# Side-chain recognition at the surface of a DUF4388 domain

The target is a bacterial DUF4388 domain-containing protein.

Target sequence: MDLEGKLNVFEPTTVFQMLNLAQITGRLTLDARFNSARIYFILGNITYAELSNRPLKLGEYLVREGLINSDQLDKALRKKAKGKKIGTILVQSGAISENELRCAIENQIKEVVYEVVRWREGWFTFEEGKKPDAQDILIDIPIDHLMLEGMKRMDELGEKS

Starting minibinder sequence: MDEEFEIRQKIKKLKKIVKILARRFGLEDNPLINHIADQLKRISKSDDTEEAIETFESNAKFLAFFVKAIQKRNGDEKYQEIIDKIEALLDN

All structures and binding effects described here are computed predictions, not measurements.

1. With the starting design as the baseline, the first variant changes Glu54 to Ile and Ile70 to Pro, both in binder helix 3. Predicted affinity is far lower, and no reliable complex emerges. Isoleucine cannot keep the salt bridge from Glu54 to target Lys6. Proline replaces a side chain resting on target Ala22 and, lacking a backbone NH, tends to disrupt helices. Either could explain the loss.

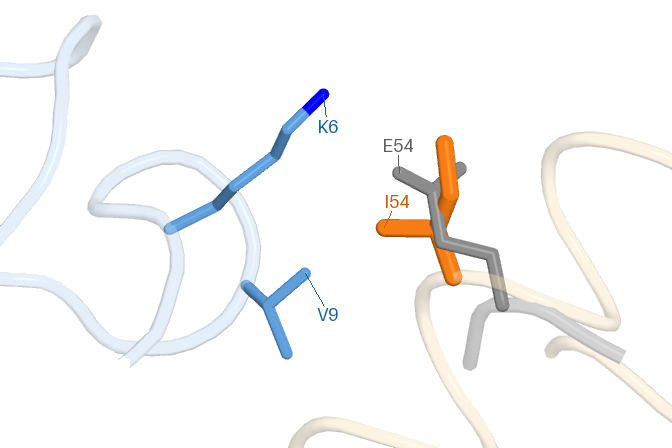
Glu54 to Ile near target Lys6 and Val9, with the old side chain in gray, the new one in orange and target residues in blue, as in all the close-ups. Throughout, dashed lines are the polar contacts of just the one model drawn; the discussion ignores those that don't recur across predictions.

2. Asn59 to Glu and Ala69 to Leu, also in helix 3, give a much poorer predicted binder with no dependable placement. In the baseline, Asn59 lies against target Phe10 and Ala69 against target Ile24. A charge beside the aromatic ring may be costly, or leucine may not fit where a methyl group does.

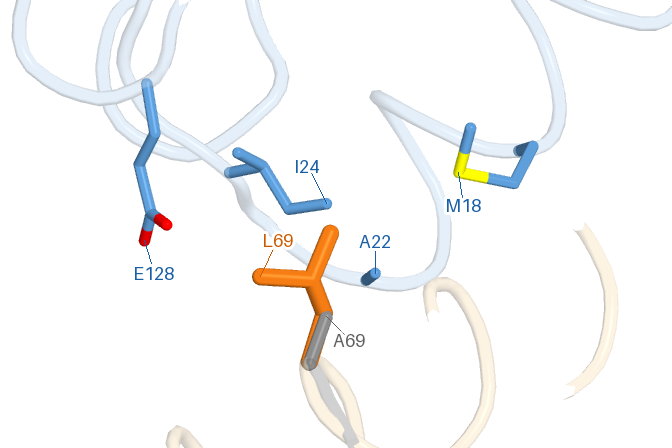
Ala69 to Leu, with the variant laid onto the earlier pose beside target Met18, Ala22, Ile24 and Glu128.

3. Arg73 to Thr, farther along helix 3, is predicted to be neutral. Arginine packs against and hydrogen-bonds to target Gln23, whereas threonine bonds to the backbone of target Ala22. One polar contact apparently substitutes for another, and the baseline keeps Arg73.

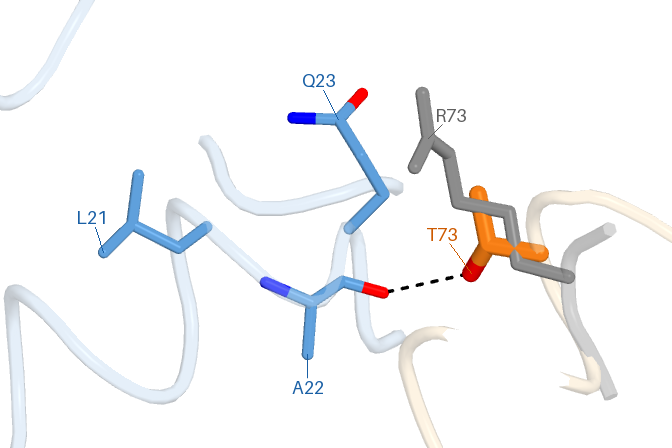
Arg73 to Thr near target Leu21, Ala22 and Gln23.

4. Changing His35 to Arg in helix 2 and Phe62 to Trp in helix 3 is expected to reduce affinity. His35 bonds to the backbone of target Val9 and touches Phe10 and Thr14, while Phe62 sits among target Leu3, Phe10, Val15, Met18 and Phe124. The variant has no trustworthy pose. Tryptophan may be too large for this hydrophobic pocket, although arginine could also contribute.

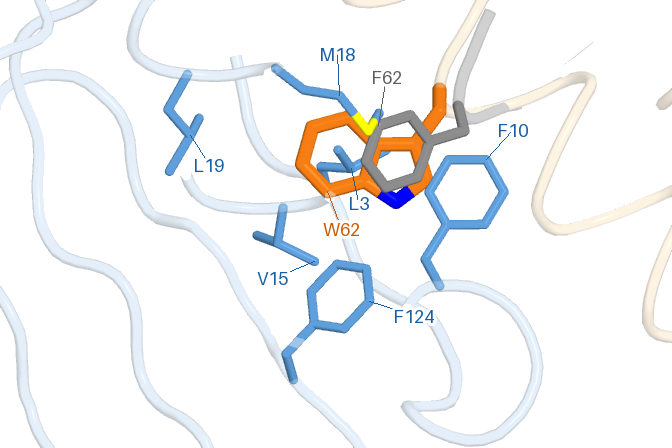
Phe62 to Trp among target Leu3, Phe10, Val15, Met18, Leu19 and Phe124.

5. The helix 3 pair Ser58 to Asn and Lys68 to Ser is favored by the calculation. Ser58 only grazes target Val9 and Phe10, but the longer asparagine packs against both, reaches Gly5 and Lys6, and hydrogen-bonds to the Lys6 backbone. Ser68 meets target Met1, where lysine had no lasting partner. Binder Glu54 gains contacts with target Asn8 and Val9, and binder Lys61 pairs with target Glu4. These gains seem to outweigh the loss of the His35 backbone bond and the Ile70 contact. Both mutations enter the baseline, with their separate contributions unknown.

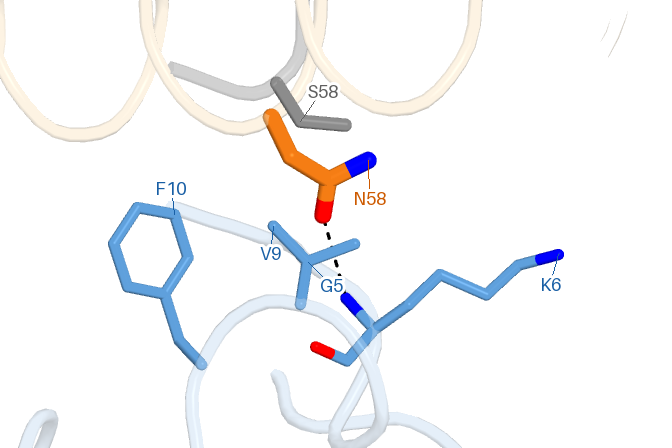
Ser58 to Asn beside target Gly5, Lys6, Val9 and Phe10.

6. Pro31 to Leu, in helix 2, is predicted to be strongly deleterious. Proline packs against target Gln17 and Leu21, whereas the leucine variant cannot be placed with confidence. Since this is the only mutation, a larger hydrophobic group is evidently no substitute. The compact ring, or the backbone shape it imposes, probably matters.

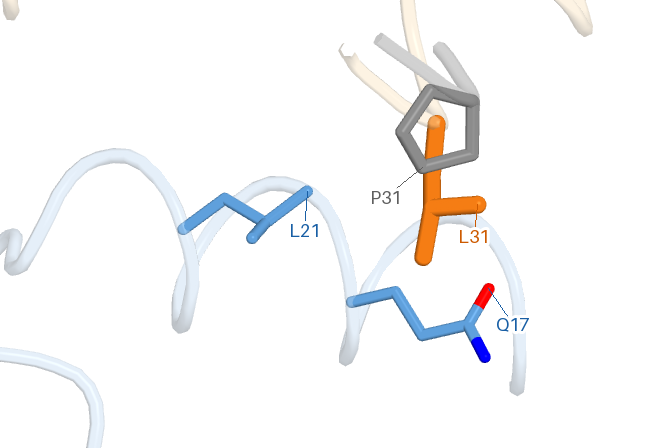
Pro31 to Leu beside target Gln17 and Leu21.

7. Phe66 to Tyr, in helix 3, yields a better predicted binder and is carried forward. Phenylalanine touches target Met18, Leu21 and Ala22, and tyrosine keeps the contacts with Met18 and Ala22. The added hydroxyl forms no identified hydrogen bond to the target, so the contacts do not explain the gain.

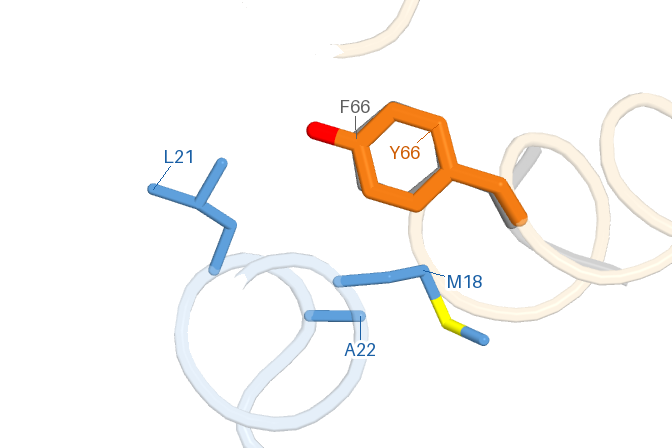
Phe66 to Tyr beside target Met18, Leu21 and Ala22.

8. With Leu32 to Gln in helix 2 and Glu54 to Tyr in helix 3, predicted affinity is much lower. Gln32 bonds to the backbone of target Thr14 and still touches Met18, but gives up leucine's packing on Gln17 and Leu21. Tyr54 preserves the contacts with target Asn8 and Val9 and adds Lys6, though it carries no charge. Binder His35 regains earlier contacts, while Asn58 and Phe62 lose some packing. New hydrogen bonds apparently fail to repay the lost nonpolar fit, and the baseline stands.

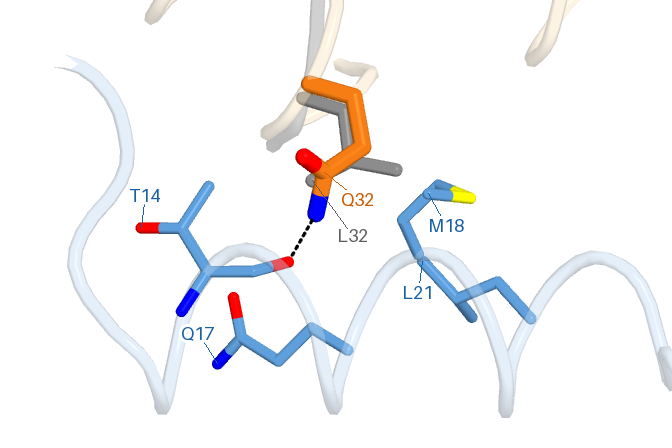
Leu32 to Gln near target Thr14, Gln17, Met18 and Leu21.

9. Leu32 to Trp together with Phe62 to Leu is heavily disfavored by the calculation, which finds no convincing binding mode. Tryptophan adds bulk where leucine fits against target Gln17, Met18 and Leu21. Leu62 removes the aromatic ring from the pocket lined by target Phe10, Val15, Met18 and Phe124. Both new residues are hydrophobic, which suggests that size and shape also count.

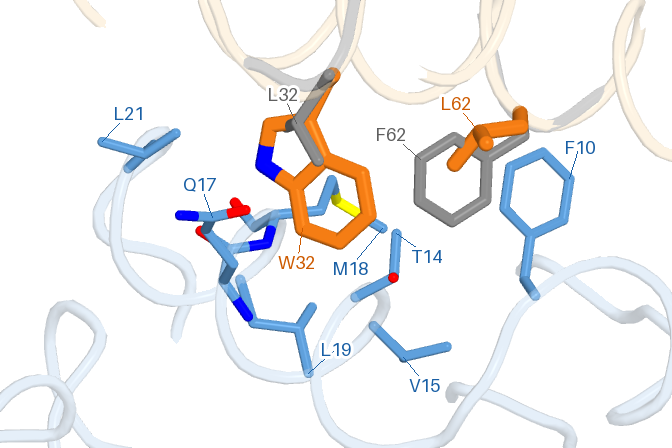
Phe62 to Leu and Leu32 to Trp, with the variant laid onto the earlier pose near target Phe10, Thr14, Val15, Gln17, Met18, Leu19 and Leu21.

10. In helix 3, Lys72 to Tyr and Arg73 to Ser are expected to reduce affinity sharply, and the arrangement of the complex becomes uncertain. Lys72 forms a salt bridge with target Glu128, and Arg73 bonds to target Gln23 and the Leu21 backbone. Because threonine is tolerated at position 73 in variant 3, the missing Lys72 charge is the likelier cause, though it is not tested alone.

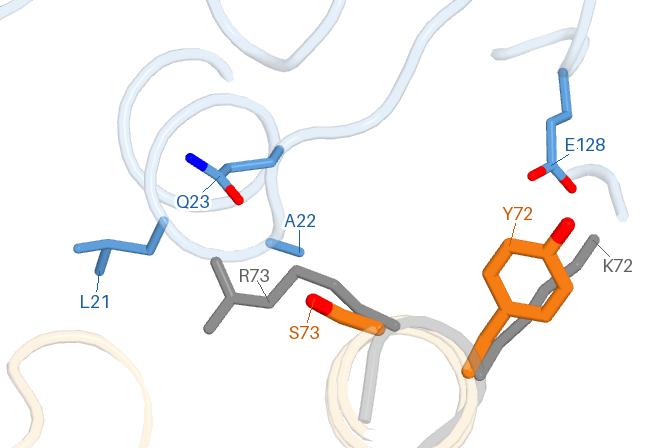
Arg73 to Ser and Lys72 to Tyr, with the variant laid onto the earlier pose near target Leu21, Ala22, Gln23 and Glu128.

11. The variant carrying Phe62 to His and Arg73 to Tyr is a far poorer predicted binder, without a credible pose. Histidine is aromatic but smaller and more polar than phenylalanine, a doubtful match for the pocket around target Phe10 and Met18. Tyrosine may also be unable to reproduce arginine's bonds to target Leu21 and Gln23.

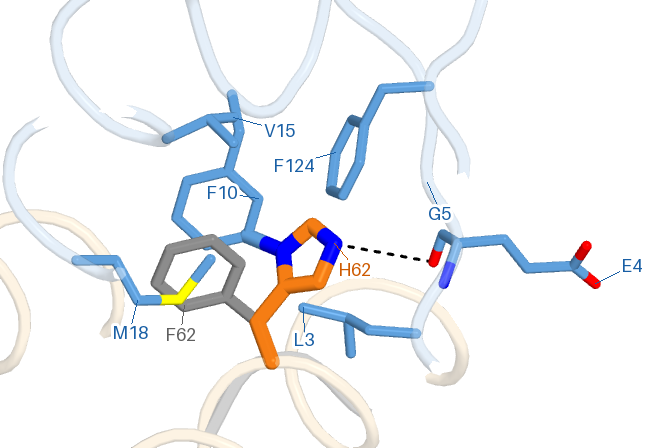
Phe62 to His near target Leu3, Glu4, Gly5, Phe10, Val15, Met18 and Phe124.

12. Ser68 to Asn and Ala69 to Thr, neighbors in helix 3, are predicted to be highly deleterious. Asn68 still touches target Met1, and Thr69 adds target Ala22 to the existing Ile24 contact. However, although binder His35 gains target Thr14, binder Pro31, Phe65 and Tyr66 lose target Gln17, Asp2 and Met18, respectively. The larger side chains may nudge the binder out of place, consistent with the crowding proposed for Leu69.

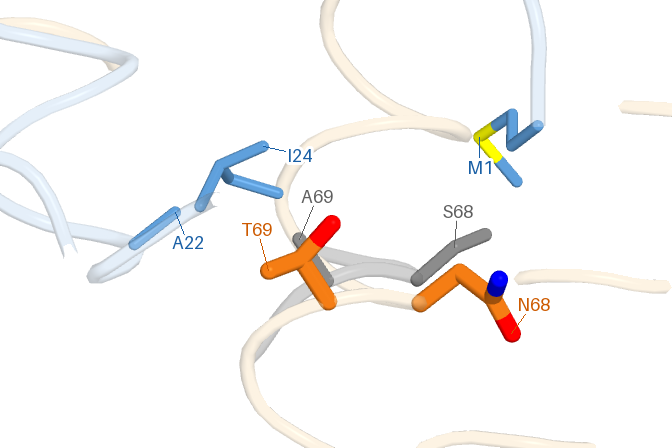
Ala69 to Thr and Ser68 to Asn beside target Met1, Ala22 and Ile24.

13. Leu32 to Ile and His35 to Ile, both in helix 2, are expected to enhance affinity. Ile32 keeps leucine's contacts with target Gln17, Met18 and Leu21. His35 touches only target Phe10 in the baseline, whereas Ile35 also reaches Thr14, and binder Phe62 gains Thr14 as well. The branched side chains may seat this helix more snugly against the target helix. The pair becomes part of the baseline.

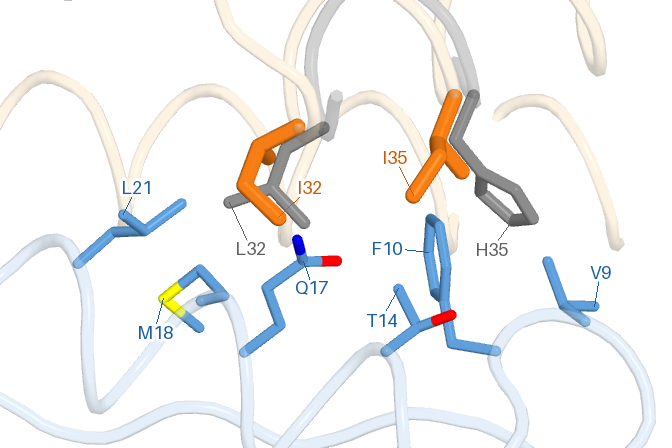
Leu32 to Ile and His35 to Ile near target Val9, Phe10, Thr14, Gln17, Met18 and Leu21.

14. Predicted affinity is far lower after Ile32 to Met in helix 2 and Phe65 to Arg in helix 3. Met32 loses target Leu21. Phe65 covers target Met1, Asp2, Leu3, Met18, Ile24 and Phe126, and arginine retains only Ile24 while forming a salt bridge with target Glu128. Binder Pro31, Ile35 and Glu54 also lose contacts. The new ion pair seems a poor exchange for broad, largely nonpolar packing.

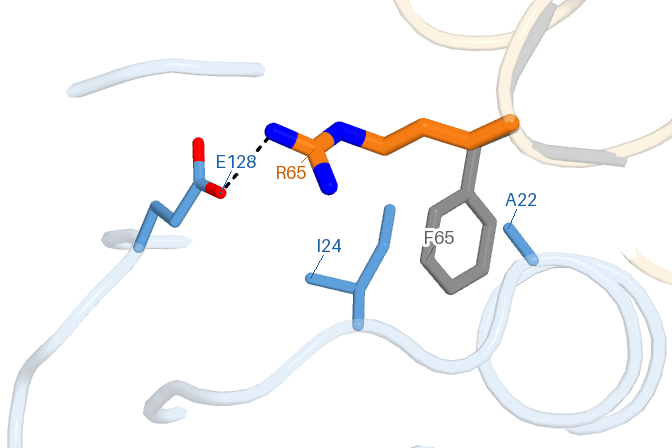
Phe65 to Arg, with the old binder laid onto the new pose beside target Ala22, Ile24 and Glu128.

15. Combining Ile32 to Leu with Lys72 to Phe is strongly disfavored by the calculation. Leu32 holds target Met18 and Leu21 but misses Gln17, and binder Phe62 loses target Thr14. Phe72 finds no stable partner in place of the salt bridge to target Glu128. Leucine is compatible with earlier baselines, so the lost charge again draws suspicion, although the reversion may share the cost.

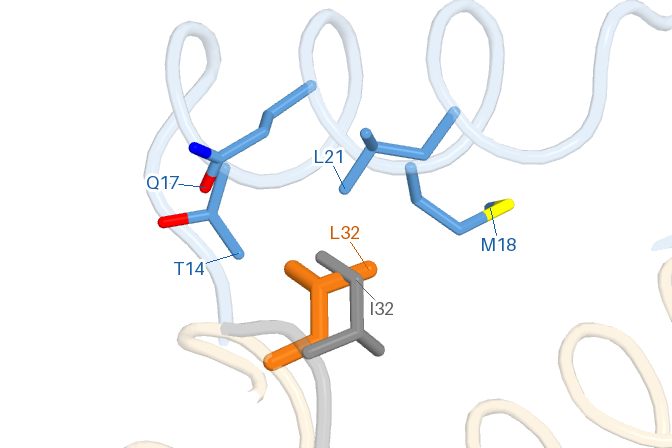
Ile32 to Leu near target Thr14, Gln17, Met18 and Leu21.

16. Phe62 to Met and Phe65 to Glu make a much poorer predicted binder, for which no pose is secure. Both helix 3 rings pack against target Leu3 and Met18, with Phe62 also meeting target Phe124 and Phe65 meeting target Phe126. Flexible methionine may fill the pocket less well, and glutamate brings a charge to a mostly hydrophobic surface.

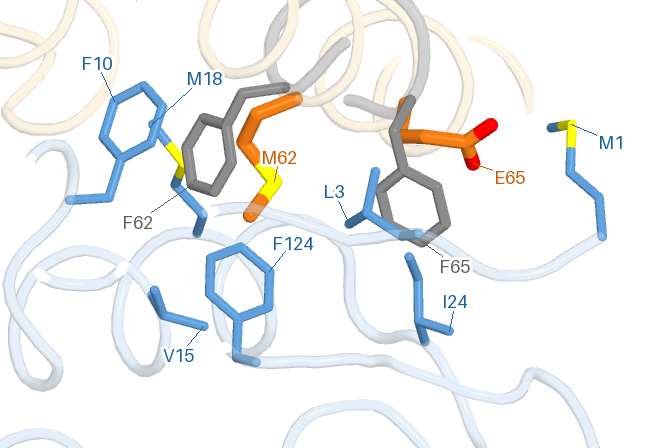
Phe62 to Met and Phe65 to Glu among target Met1, Leu3, Phe10, Val15, Met18, Ile24 and Phe124.

17. Ile32 to Thr with Glu54 to Arg is expected to reduce affinity greatly. The smaller, polar threonine leaves target Gln17, Met18 and Leu21 and only brushes Thr14. Arg54 loses glutamate's contacts with target Lys6, Asn8 and Val9, plausibly because it repels the lysine. Binder Pro31 and Ile35 also lose packing, while Ala69 and Arg73 gain some, suggesting that the binder shifts. Neither mutation is kept.

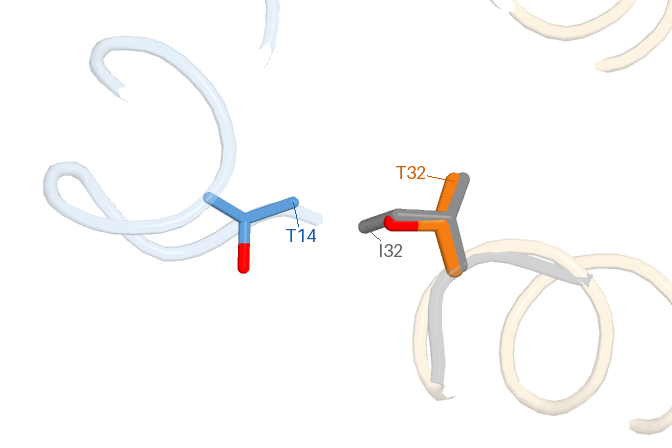
Ile32 to Thr, with the old binder laid onto the new pose near target Thr14.

18. Ile35 to Glu, in helix 2, leaves predicted affinity essentially unchanged. Isoleucine packs against target Phe10 and Thr14, which glutamate hardly reaches, so that packing appears dispensable. This hints that the gain in variant 13 owes more to Ile32, or to removing histidine, than to Ile35 itself. The baseline retains isoleucine.

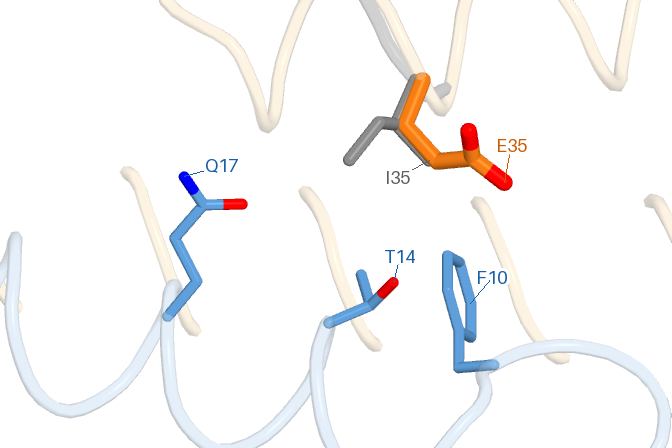
Ile35 to Glu near target Phe10, Thr14 and Gln17.

The best design overall is variant 13, a far better predicted binder than the starting design, with a confidently modelled interface. It carries Leu32 to Ile, His35 to Ile, Ser58 to Asn, Phe66 to Tyr and Lys68 to Ser.

Final sequence: MDEEFEIRQKIKKLKKIVKILARRFGLEDNPIINIIADQLKRISKSDDTEEAIETFENNAKFLAFYVSAIQKRNGDEKYQEIIDKIEALLDN

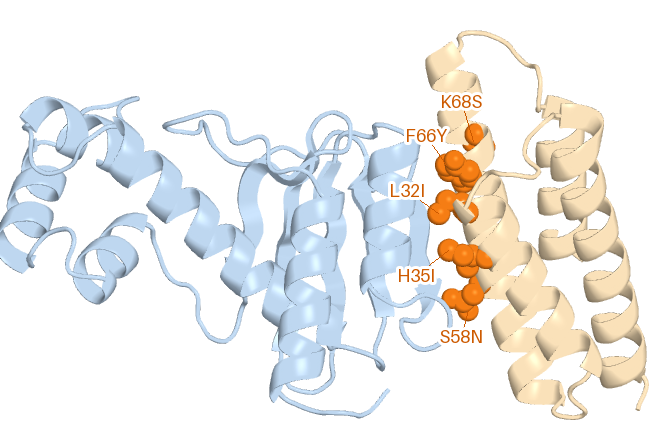
The final complex, with the target in pale blue, the binder in pale orange and side chains that differ from the start as orange spheres.

The predictions favor a binder that closely covers the target's hydrophobic surface around Leu3, Phe10, Met18 and Ile24. Phenylalanines at binder positions 62 and 65 form the center of this interface, and every variant replacing either is disfavored, although always with a second mutation present. Tyrosine is preferred to phenylalanine at position 66. On helix 2, Pro31 and a branched aliphatic residue at position 32, isoleucine in the best design, suit target Gln17 and Leu21. Small residues appear best at positions 68 and 69.

Around this center, the predictions favor complementary polar groups: Glu54 near target Lys6 and Asn8, Asn58 against the target Lys6 backbone, Lys61 opposite target Glu4, and Lys72 opposite target Glu128. Binder positions 35 and 73 are more permissive, accepting glutamate and threonine, respectively. The changes to avoid, mostly inferred from paired mutations, are added bulk at positions 31 and 69, polar or oversized residues at 32, replacement of the central rings, loss of the charges at 54 and 72, and proline within helix 3.